An arginine on one loop of the target is the landmark of this site: the starting binder meets it with a salt bridge, a hydrogen bond and nonpolar packing. The target is a DUF6894 domain-containing protein from an unclassified Mesorhizobium, possibly just one domain of it, and the binder is a nanobody. All structures and binding effects described here are computed, and none has been measured.

Target sequence: MVRDVRATMTIYYFDVEENGELTPDRAGVECTDFNHAKKEAVRAIVDMTRDALPDGDHHELQLTVRDKSGAVVLEVTLNFDARSGSR

Starting nanobody: QVQLVESGGGLVQPGGSLRLSCAASGFNFSDYSMNWVRQPPGKGLEWVSGIDGETFSTTYADSVEGRFTIIRDNDKKMVYLQMTSLKTEDTAVYYCARVYVNGGIRIMLHEGQGTQVTVSS

In silico complex, binder last:
């Protein structure tokens, strides 16, 4: 009997919205549980924001995590807004 | 603006070879892992292969390991998938994708329009 370690994994879908452009996740990501998916969502949004900075005064990023049923189980938002006072 | 444009798909007989290309623009290409994903007829998306932007480390799905080779050219911002020993079950639309990678986790950030590969007698 072949043991399938993926049978203990849970699939989540990570939809990315960057500055208003949505990229729905059609592939899914195998995670050990919800806490694993949440941790990776937070890491991903921080890393993506770091890569985009400092090239602008505004950057909006949202990760939406959906379970297999399509239900939203987590939304992570990170927005950067730099405003000049006087010039 | 991010653009991924796949090409090189076509009709090929079982046992044949094909090379897919993906031209990337609009992002810091070498910062990101690039992947090939495919969608067989009537099925969902299936991850095929990935290559790290910095280390060039490659990974493959079990079903294609030993037959497919992923290659990147950071100077030209290109990703390739060299396919050999093609089987009818390799028939699918193939997509090039920009991904975030941390450990074993891959999150799809962008994907292209796809290129059709049909393996048939």
């Amino acid at each position: 009997m072949v043991r399938d370690v993926r049978a203990t994994m849970t699939i989540y879908y990570f939809d990315v919205e960057e500055n208003g452009e949505l990229t729905p996740d059609r592939a899914g990501v195998e995670c050990t549980d919800f806490n694993h998916a949440k941790k990776e969502a937070v890491r991903a949004i921080v890393d993506m924001t770091r890569d985009a900075l400092p090239d602008g005064d505004h950057h909006e990023l949202q990760l939406t995590v959906r379970d297999k049923s399509g239900a939203v189980v987590l939304e992570v938002t990170l927005n950067f807004d730099a405003r000049s006072g006087s010039r | 603006q991010v653009q991924l444009v796949e090409s090189g798909g076509g009709l090929v007989q079982p046992g044949g070879s094909l090379r897919l290309s993906c031209a990337a623009s609009g992002f810091n290409f070498s910062d990101y892992s690039m992947n090939w994903v495919r969608q067989p007829p009537g099925k969902g998306l299936e991850w095929v292969s990935g290559i790290d932007g910095e280390t060039f480390s490659t990974t493959y799905a079990d079903s294609v390991e030993g037959r497919f080779t992923i290659i990147r050219d950071n100077d030209k911002k290109m990703v390739y998938l060299q396919m050999t020993s093609l089987k009818t079950e390799d028939t699918a639309v193939y997509y090039c994708a920009r991904v975030y990678v941390n450990g074993g986790i891959r999150i799809m950030l962008h994907e292209g329009q796809g290129t059709q590969v049909t393996v048939s007698s």

Numbering runs sequentially along each chain and follows no antibody scheme. The landmark is target Arg26, held by binder Glu111, Gln39 and Leu45. Along the target's strands, binder Ile107 rests on Phe14, while binder Leu109 reaches Val16 and the helix residue Met48. Binder Tyr100 lies against Ala44 and Asp47 on the target's helical face, which binder Asn102 and Ile105 also contact. This nanobody is the first lead.

## Design 1: Asn102Tyr

Does binding survive Asn102Tyr intact? No, it is predicted to weaken. Binder Asn102 hydrogen-bonds to target Glu40, whereas the tyrosine variant cannot be placed reliably on the target. An aromatic ring may be too bulky for this spot beside the helix. The starting nanobody remains the lead.

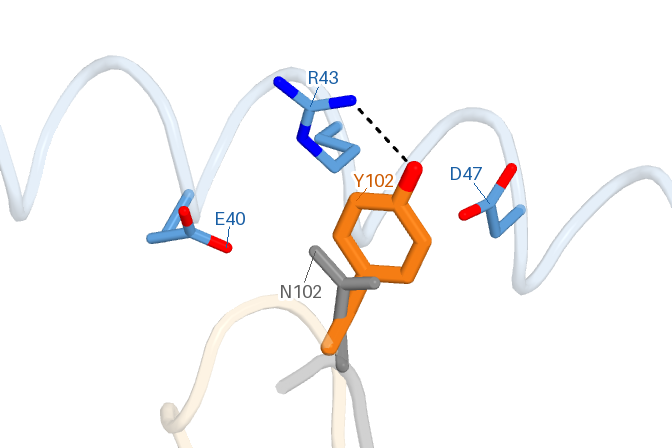
Asn102Tyr, with the old side chain in gray, the new one in orange, and target Glu40, Arg43 and Asp47 in blue. The close-ups each come from a single predicted structure, whose polar contacts are dashed; the text counts only contacts that most of the models share.

## Design 2: Asn102Leu + Leu109His

Does Asn102Leu + Leu109His favour or disfavour binding? It disfavours predicted binding, and neither mutation is kept. Leucine cannot make the asparagine's hydrogen bond to target Glu40, and histidine puts a polar ring where Leu109 meets target Val16 and Met48. Either could be costly, but the pair yields no dependable complex and their effects cannot be separated.

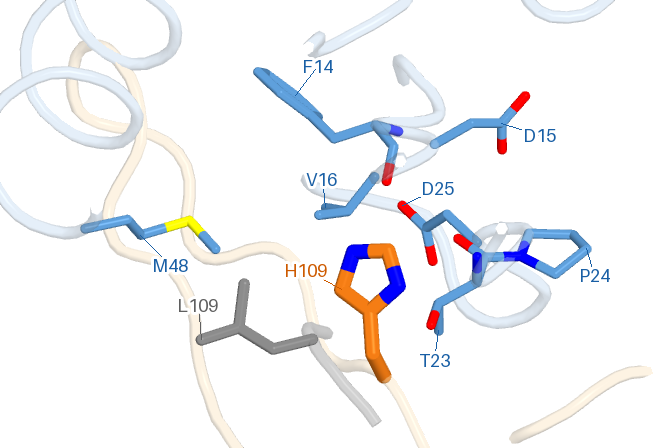
Leu109His, laid onto the earlier design's pose, near target Phe14, Val16, Thr23 and Met48.

## Design 3: Met108Asn

Would the Met108Asn variant bind less well than the current lead? No, it is expected to bind about as well. Binder Met108 only grazes target Phe14, Val16, Thr23 and Ala27, so there is probably little to lose. Asparagine still brushes Phe14 and Ala27, and binder Tyr95 gains contact with target Arg26. The lead keeps its methionine.

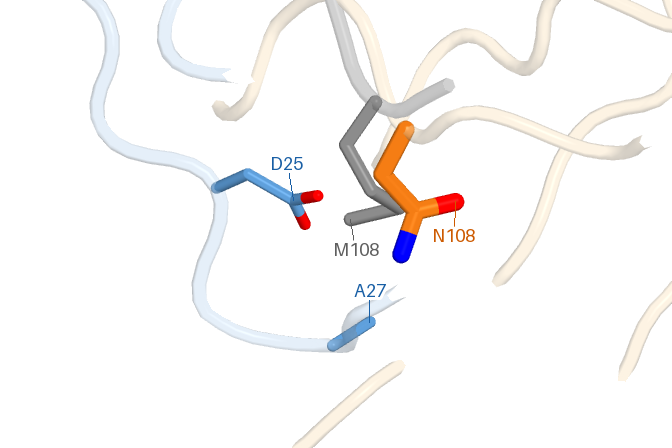
Met108Asn beside target Asp25 and Ala27.

## Design 4: Leu109Gly

Does Leu109Gly improve binding? No, it makes predicted binding worse, with no trustworthy placement on the target. Binder Leu109 nestles against target Val16 and Met48, and its backbone hydrogen-bonds to target Thr23. Glycine could still form that bond, so the likelier costs are lost hydrophobic packing and a floppier loop. Leucine stays.

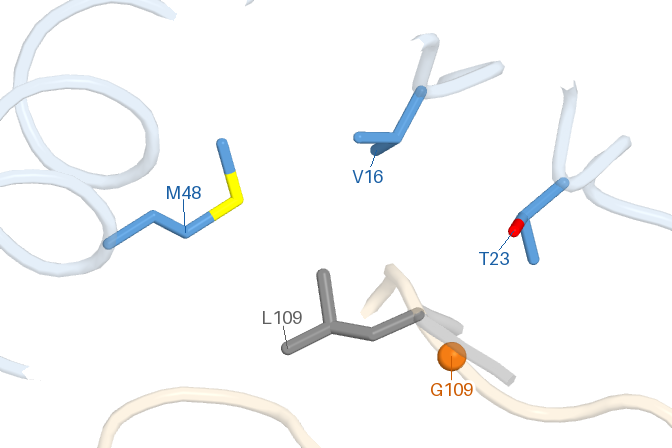
Leu109Gly with target Val16, Thr23 and Met48.

## Design 5: Ile105Tyr

Does binding come through Ile105Tyr intact? No, modelled binding weakens, and isoleucine is retained. Binder Ile105 fits against target Val29, His36 and Glu40, where strand meets helix. The variant's binding geometry is uncertain, but this junction may suit a compact aliphatic side chain better than a long, polar-tipped ring.

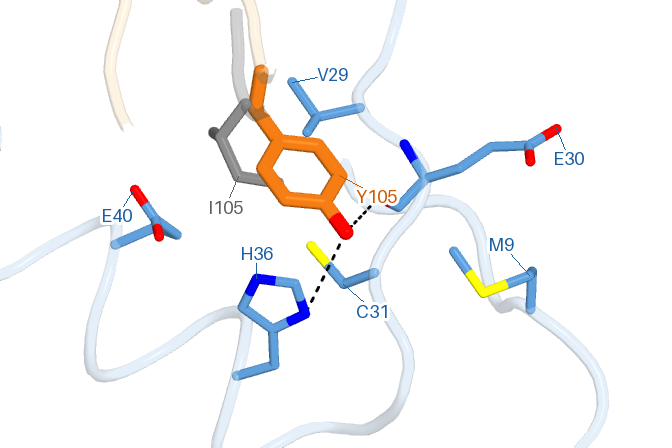
Ile105Tyr among target residues including Val29, His36 and Glu40.

## Design 6: Asn102Trp

Is Asn102Trp favourable or unfavourable for binding? It is predicted to be unfavourable, so the lead is unchanged. The amide that bonds to target Glu40 is gone, and no convincing bound arrangement emerges. Together with the tyrosine result, this suggests that large rings fit poorly here.

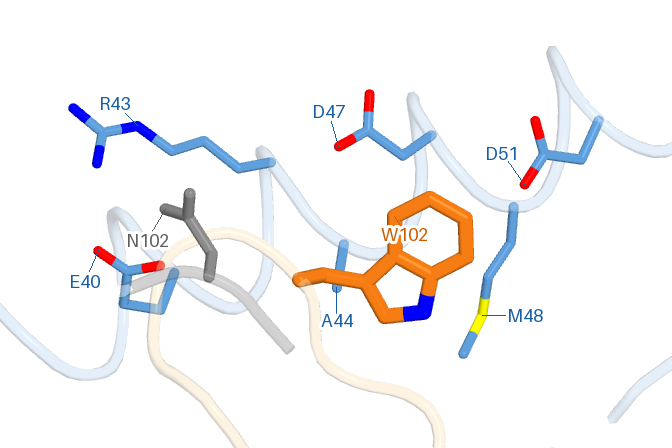
Asn102Trp near target Glu40, Arg43, Ala44 and Asp47.

## Design 7: His110Asn

Would the His110Asn variant bind less well than the current lead? No, it is predicted to bind far better, and it becomes the lead. Binder His110 only skims target Glu18 and Thr23, whereas asparagine hydrogen-bonds to Thr23. Its small amide probably has the reach and geometry to pair with this strand residue. Elsewhere, binder Asn28 gains a hydrogen bond to the backbone of target Asp51, which may contribute.

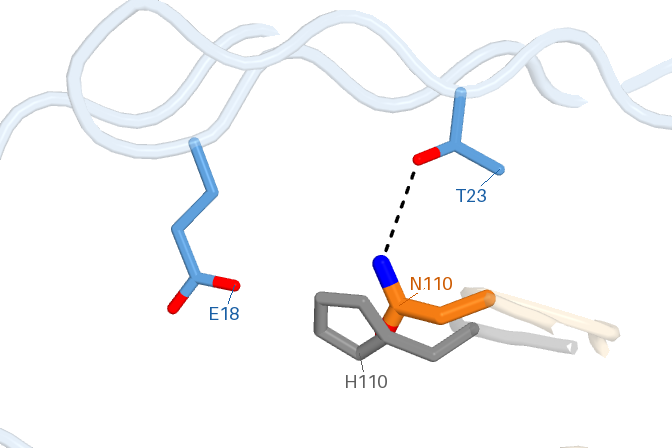
His110Asn with target Glu18 and Thr23.

## Design 8: Asn110Ser

Does Asn110Ser improve binding? No, computed binding is worse. The hydrogen bond to target Thr23 gives way to a glancing contact. Serine is polar too, but it is shorter and presumably cannot span the gap. Asn110 stays in the lead.

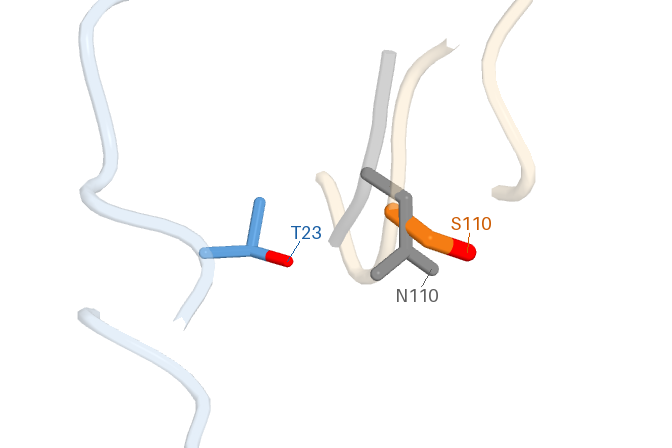
Asn110Ser beside target Thr23.

## Design 9: Asn102Gly + Arg106Lys

Does binding survive Asn102Gly + Arg106Lys intact? Yes, and it is predicted to improve, so both mutations are carried forward. In the lead being compared, binder Asn102 hydrogen-bonds to target Asp47, while glycine merely brushes target Glu40 and Arg43. Binder residue 106 stays in faint contact with target Val29, and binder Ile105 loses its packing against target His36. These contacts do not explain the gain, and neither mutation can take the credit alone.

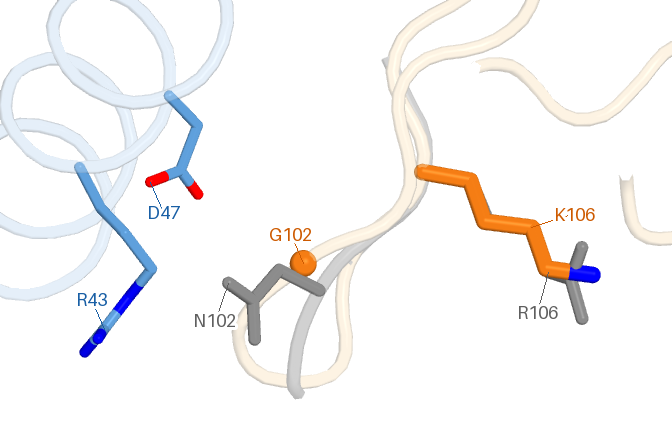
Asn102Gly + Arg106Lys with target Arg43 and Asp47.

## Design 10: Leu109Ala

Does Leu109Ala favour or disfavour binding? It strongly disfavours predicted binding and is set aside. In the current lead, Leu109 leans on target Met48, but the alanine variant has no reliable bound structure. Alanine lacks glycine's extra flexibility, so the losses with both point to leucine's hydrophobic bulk as what matters.

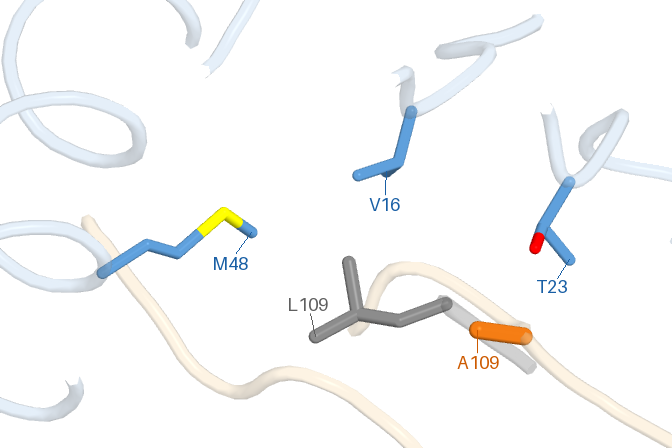
Leu109Ala near target Val16, Thr23 and Met48.

## Design 11: Tyr32Met

Would the Tyr32Met variant bind less well than the current lead? Yes, far less well by prediction, so tyrosine stays. Binder Tyr32 presses against target Met48, whereas methionine hardly reaches target Asp51. Binder Asn28 and Asp31 also lose contacts with Asp51, as does binder Met108 with target Ala27.

Binder Tyr100 picks up target Met48, and the Leu109 backbone bonds to target Thr23, but these do not compensate. The broad ring may both cover Met48 and steady its own loop.

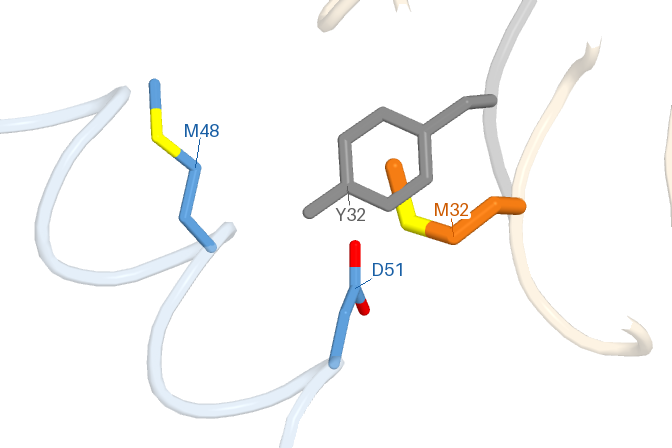
Tyr32Met with target Met48 and Asp51.

## Design 12: Asp31Ser

Does Asp31Ser improve binding? Yes, predicted binding improves, and this design becomes the lead. Binder Asp31 sits against target Asp51, bringing negative charges close together. Serine keeps the contact without the charge, so relief of repulsion is the likely explanation.

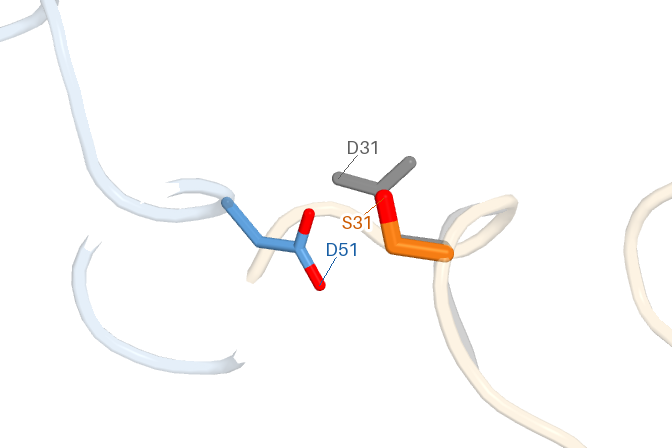
Asp31Ser beside target Asp51.

## Design 13: Asn28Gly

Does binding survive Asn28Gly intact? Yes, it is expected to be about the same. In the current lead, Asn28 makes only marginal contact with target Asp51, so its side chain seems dispensable. Glycine has no lasting target contact, while binder Ile107 gains packing against target Val29. The lead is unchanged.

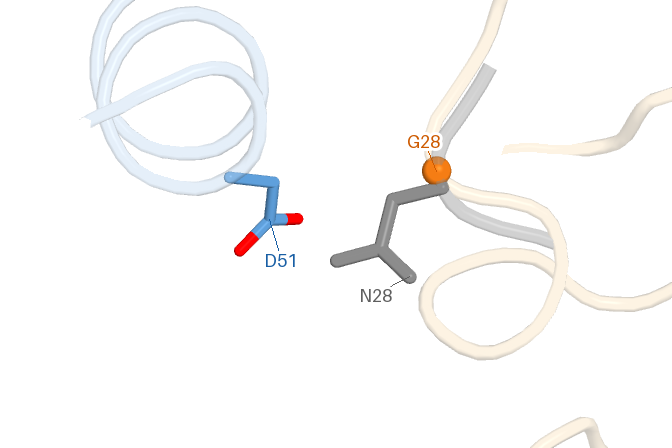
Asn28Gly with target Asp51.

## Design 14: Gly102Lys

Does Gly102Lys favour or disfavour binding? In the prediction it does neither, and glycine stays. Where glycine grazes target Glu40 and Arg43, lysine lies along Arg43 and forms a salt bridge with target Asp47. Binder Ile105 and Ile107 also gain contact with target His36 and Val29, respectively. The cost of desolvating and ordering a long, charged side chain may cancel these gains.

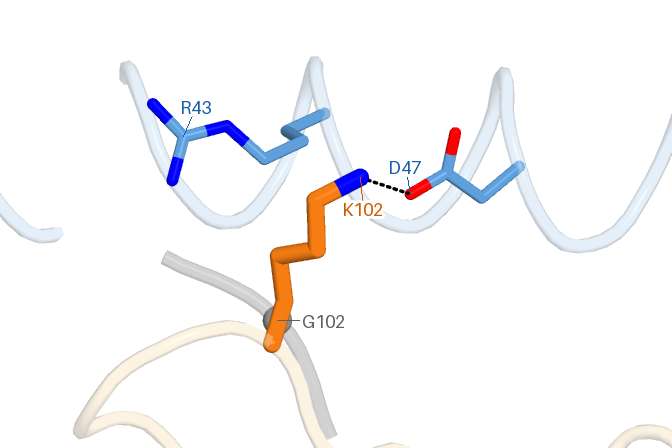
Gly102Lys near target Arg43 and Asp47.

## Design 15: Asn28Thr

Would the Asn28Thr variant bind less well than the current lead? No, its modelled binding is about equal, and the lead keeps asparagine. Threonine turns a slight contact with target Asp51 into a hydrogen bond to its backbone. Such a bond may add little if it simply replaces one to water.

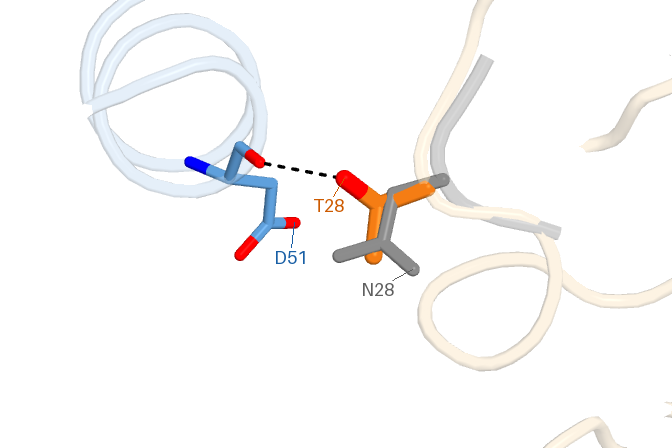
Asn28Thr beside target Asp51.

## Design 16: Asn110Tyr

Does Asn110Tyr improve binding? No, it makes predicted binding far worse and is not kept. Tyrosine gives up the hydrogen bond to target Thr23, bonds to target Glu18 instead, and lies against Glu18 and Met48. Binder Tyr32 shifts from target Met48 to Asp51, and binder Ser31 loses its contact with Asp51. Binder Gln39 loses its bond to target Arg26, although binder Leu45 gains contact with target Ala27. The large ring appears to make its own contacts at the expense of the wider interface.

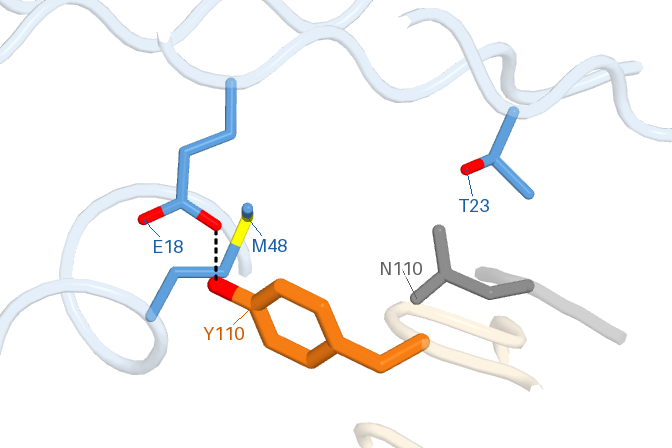
Asn110Tyr with target Glu18, Thr23 and Met48.

## Design 17: Gly102Asp

Does binding come through Gly102Asp intact? Yes, computed binding is about the same, and the lead keeps glycine. Aspartate replaces glycine's faint contacts with a salt bridge to target Arg43, but also sits against the like-charged target Glu40. Attraction and repulsion plausibly offset each other. Binder Ile105 and Ile107 again gain contact with target His36 and Val29, without net benefit.

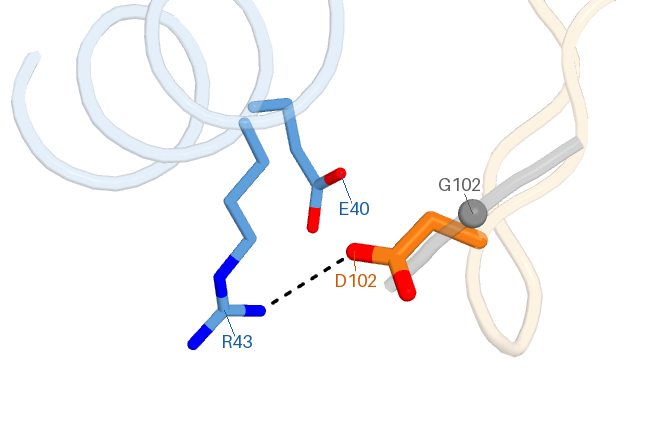
Gly102Asp near target Glu40 and Arg43.

## Design 18: Ile105His

Is Ile105His favourable or unfavourable for binding? It is predicted to be highly unfavourable, so isoleucine stays. Binder Ile105 rests on target Val29 and Glu40, and the histidine variant cannot be positioned with any certainty. As with tyrosine, a flat, more polar ring seems a poor substitute for a branched hydrocarbon.

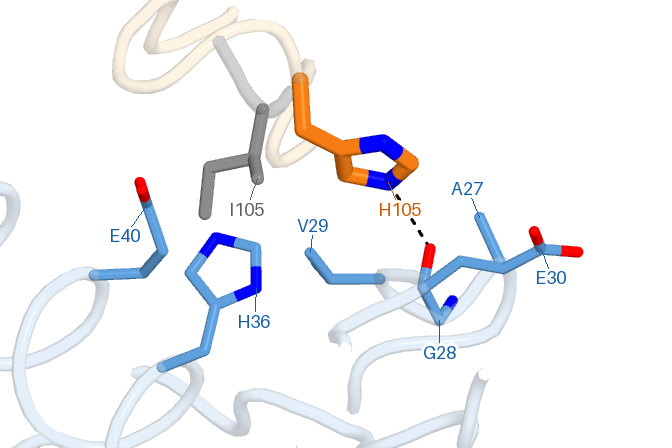
Ile105His among target residues including Val29, His36 and Glu40.

## What the target wants

The best design overall is design 12, which carries Asp31Ser + Asn102Gly + Arg106Lys + His110Asn. It is predicted to bind far better than the starting nanobody, and its interface is modelled with confidence.

Final nanobody: QVQLVESGGGLVQPGGSLRLSCAASGFNFSSYSMNWVRQPPGKGLEWVSGIDGETFSTTYADSVEGRFTIIRDNDKKMVYLQMTSLKTEDTAVYYCARVYVGGGIKIMLNEGQGTQVTVSS

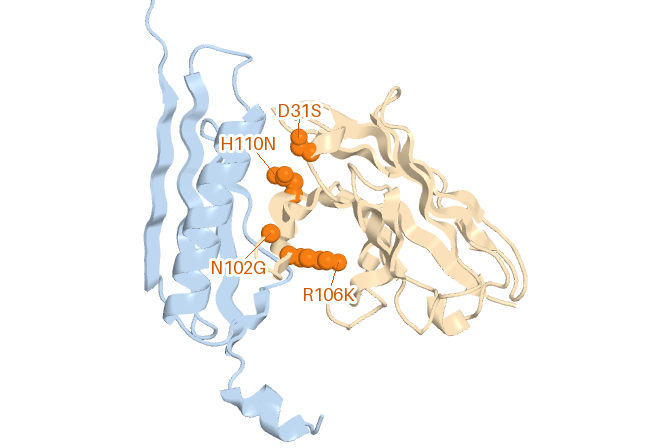
The whole final complex, with the target in pale blue, the binder in pale orange, and side chains that differ from the start as orange spheres.

The predictions favour a hydrophobic centre, with binder Leu109 on target Val16 and Met48, the ring of binder Tyr32 on Met48, and aliphatic binder Ile105 on target Val29 and Glu40. Beside it, they favour asparagine at binder position 110, sized to bond with target Thr23, and a neutral residue such as serine at position 31, facing target Asp51.

Other contacts are present but untested by mutation. Binder Gln39, Leu45 and Glu111 surround target Arg26, and binder Arg98 forms a salt bridge with target Glu18. Binder Tyr100 covers target Ala44 and bonds to Asp47, while binder Ile107 rests on target Phe14.

Binder positions 28 and 108 tolerate the changes tried, and position 102 accepts glycine, lysine or aspartate about equally, so an added hydrogen bond or salt bridge need not improve predicted binding. The predictions argue against large rings at binder positions 102 and 110, polar rings at 105, shortening Leu109 or Asn110, replacing the Tyr32 ring with methionine, and placing a negative charge beside target Asp51.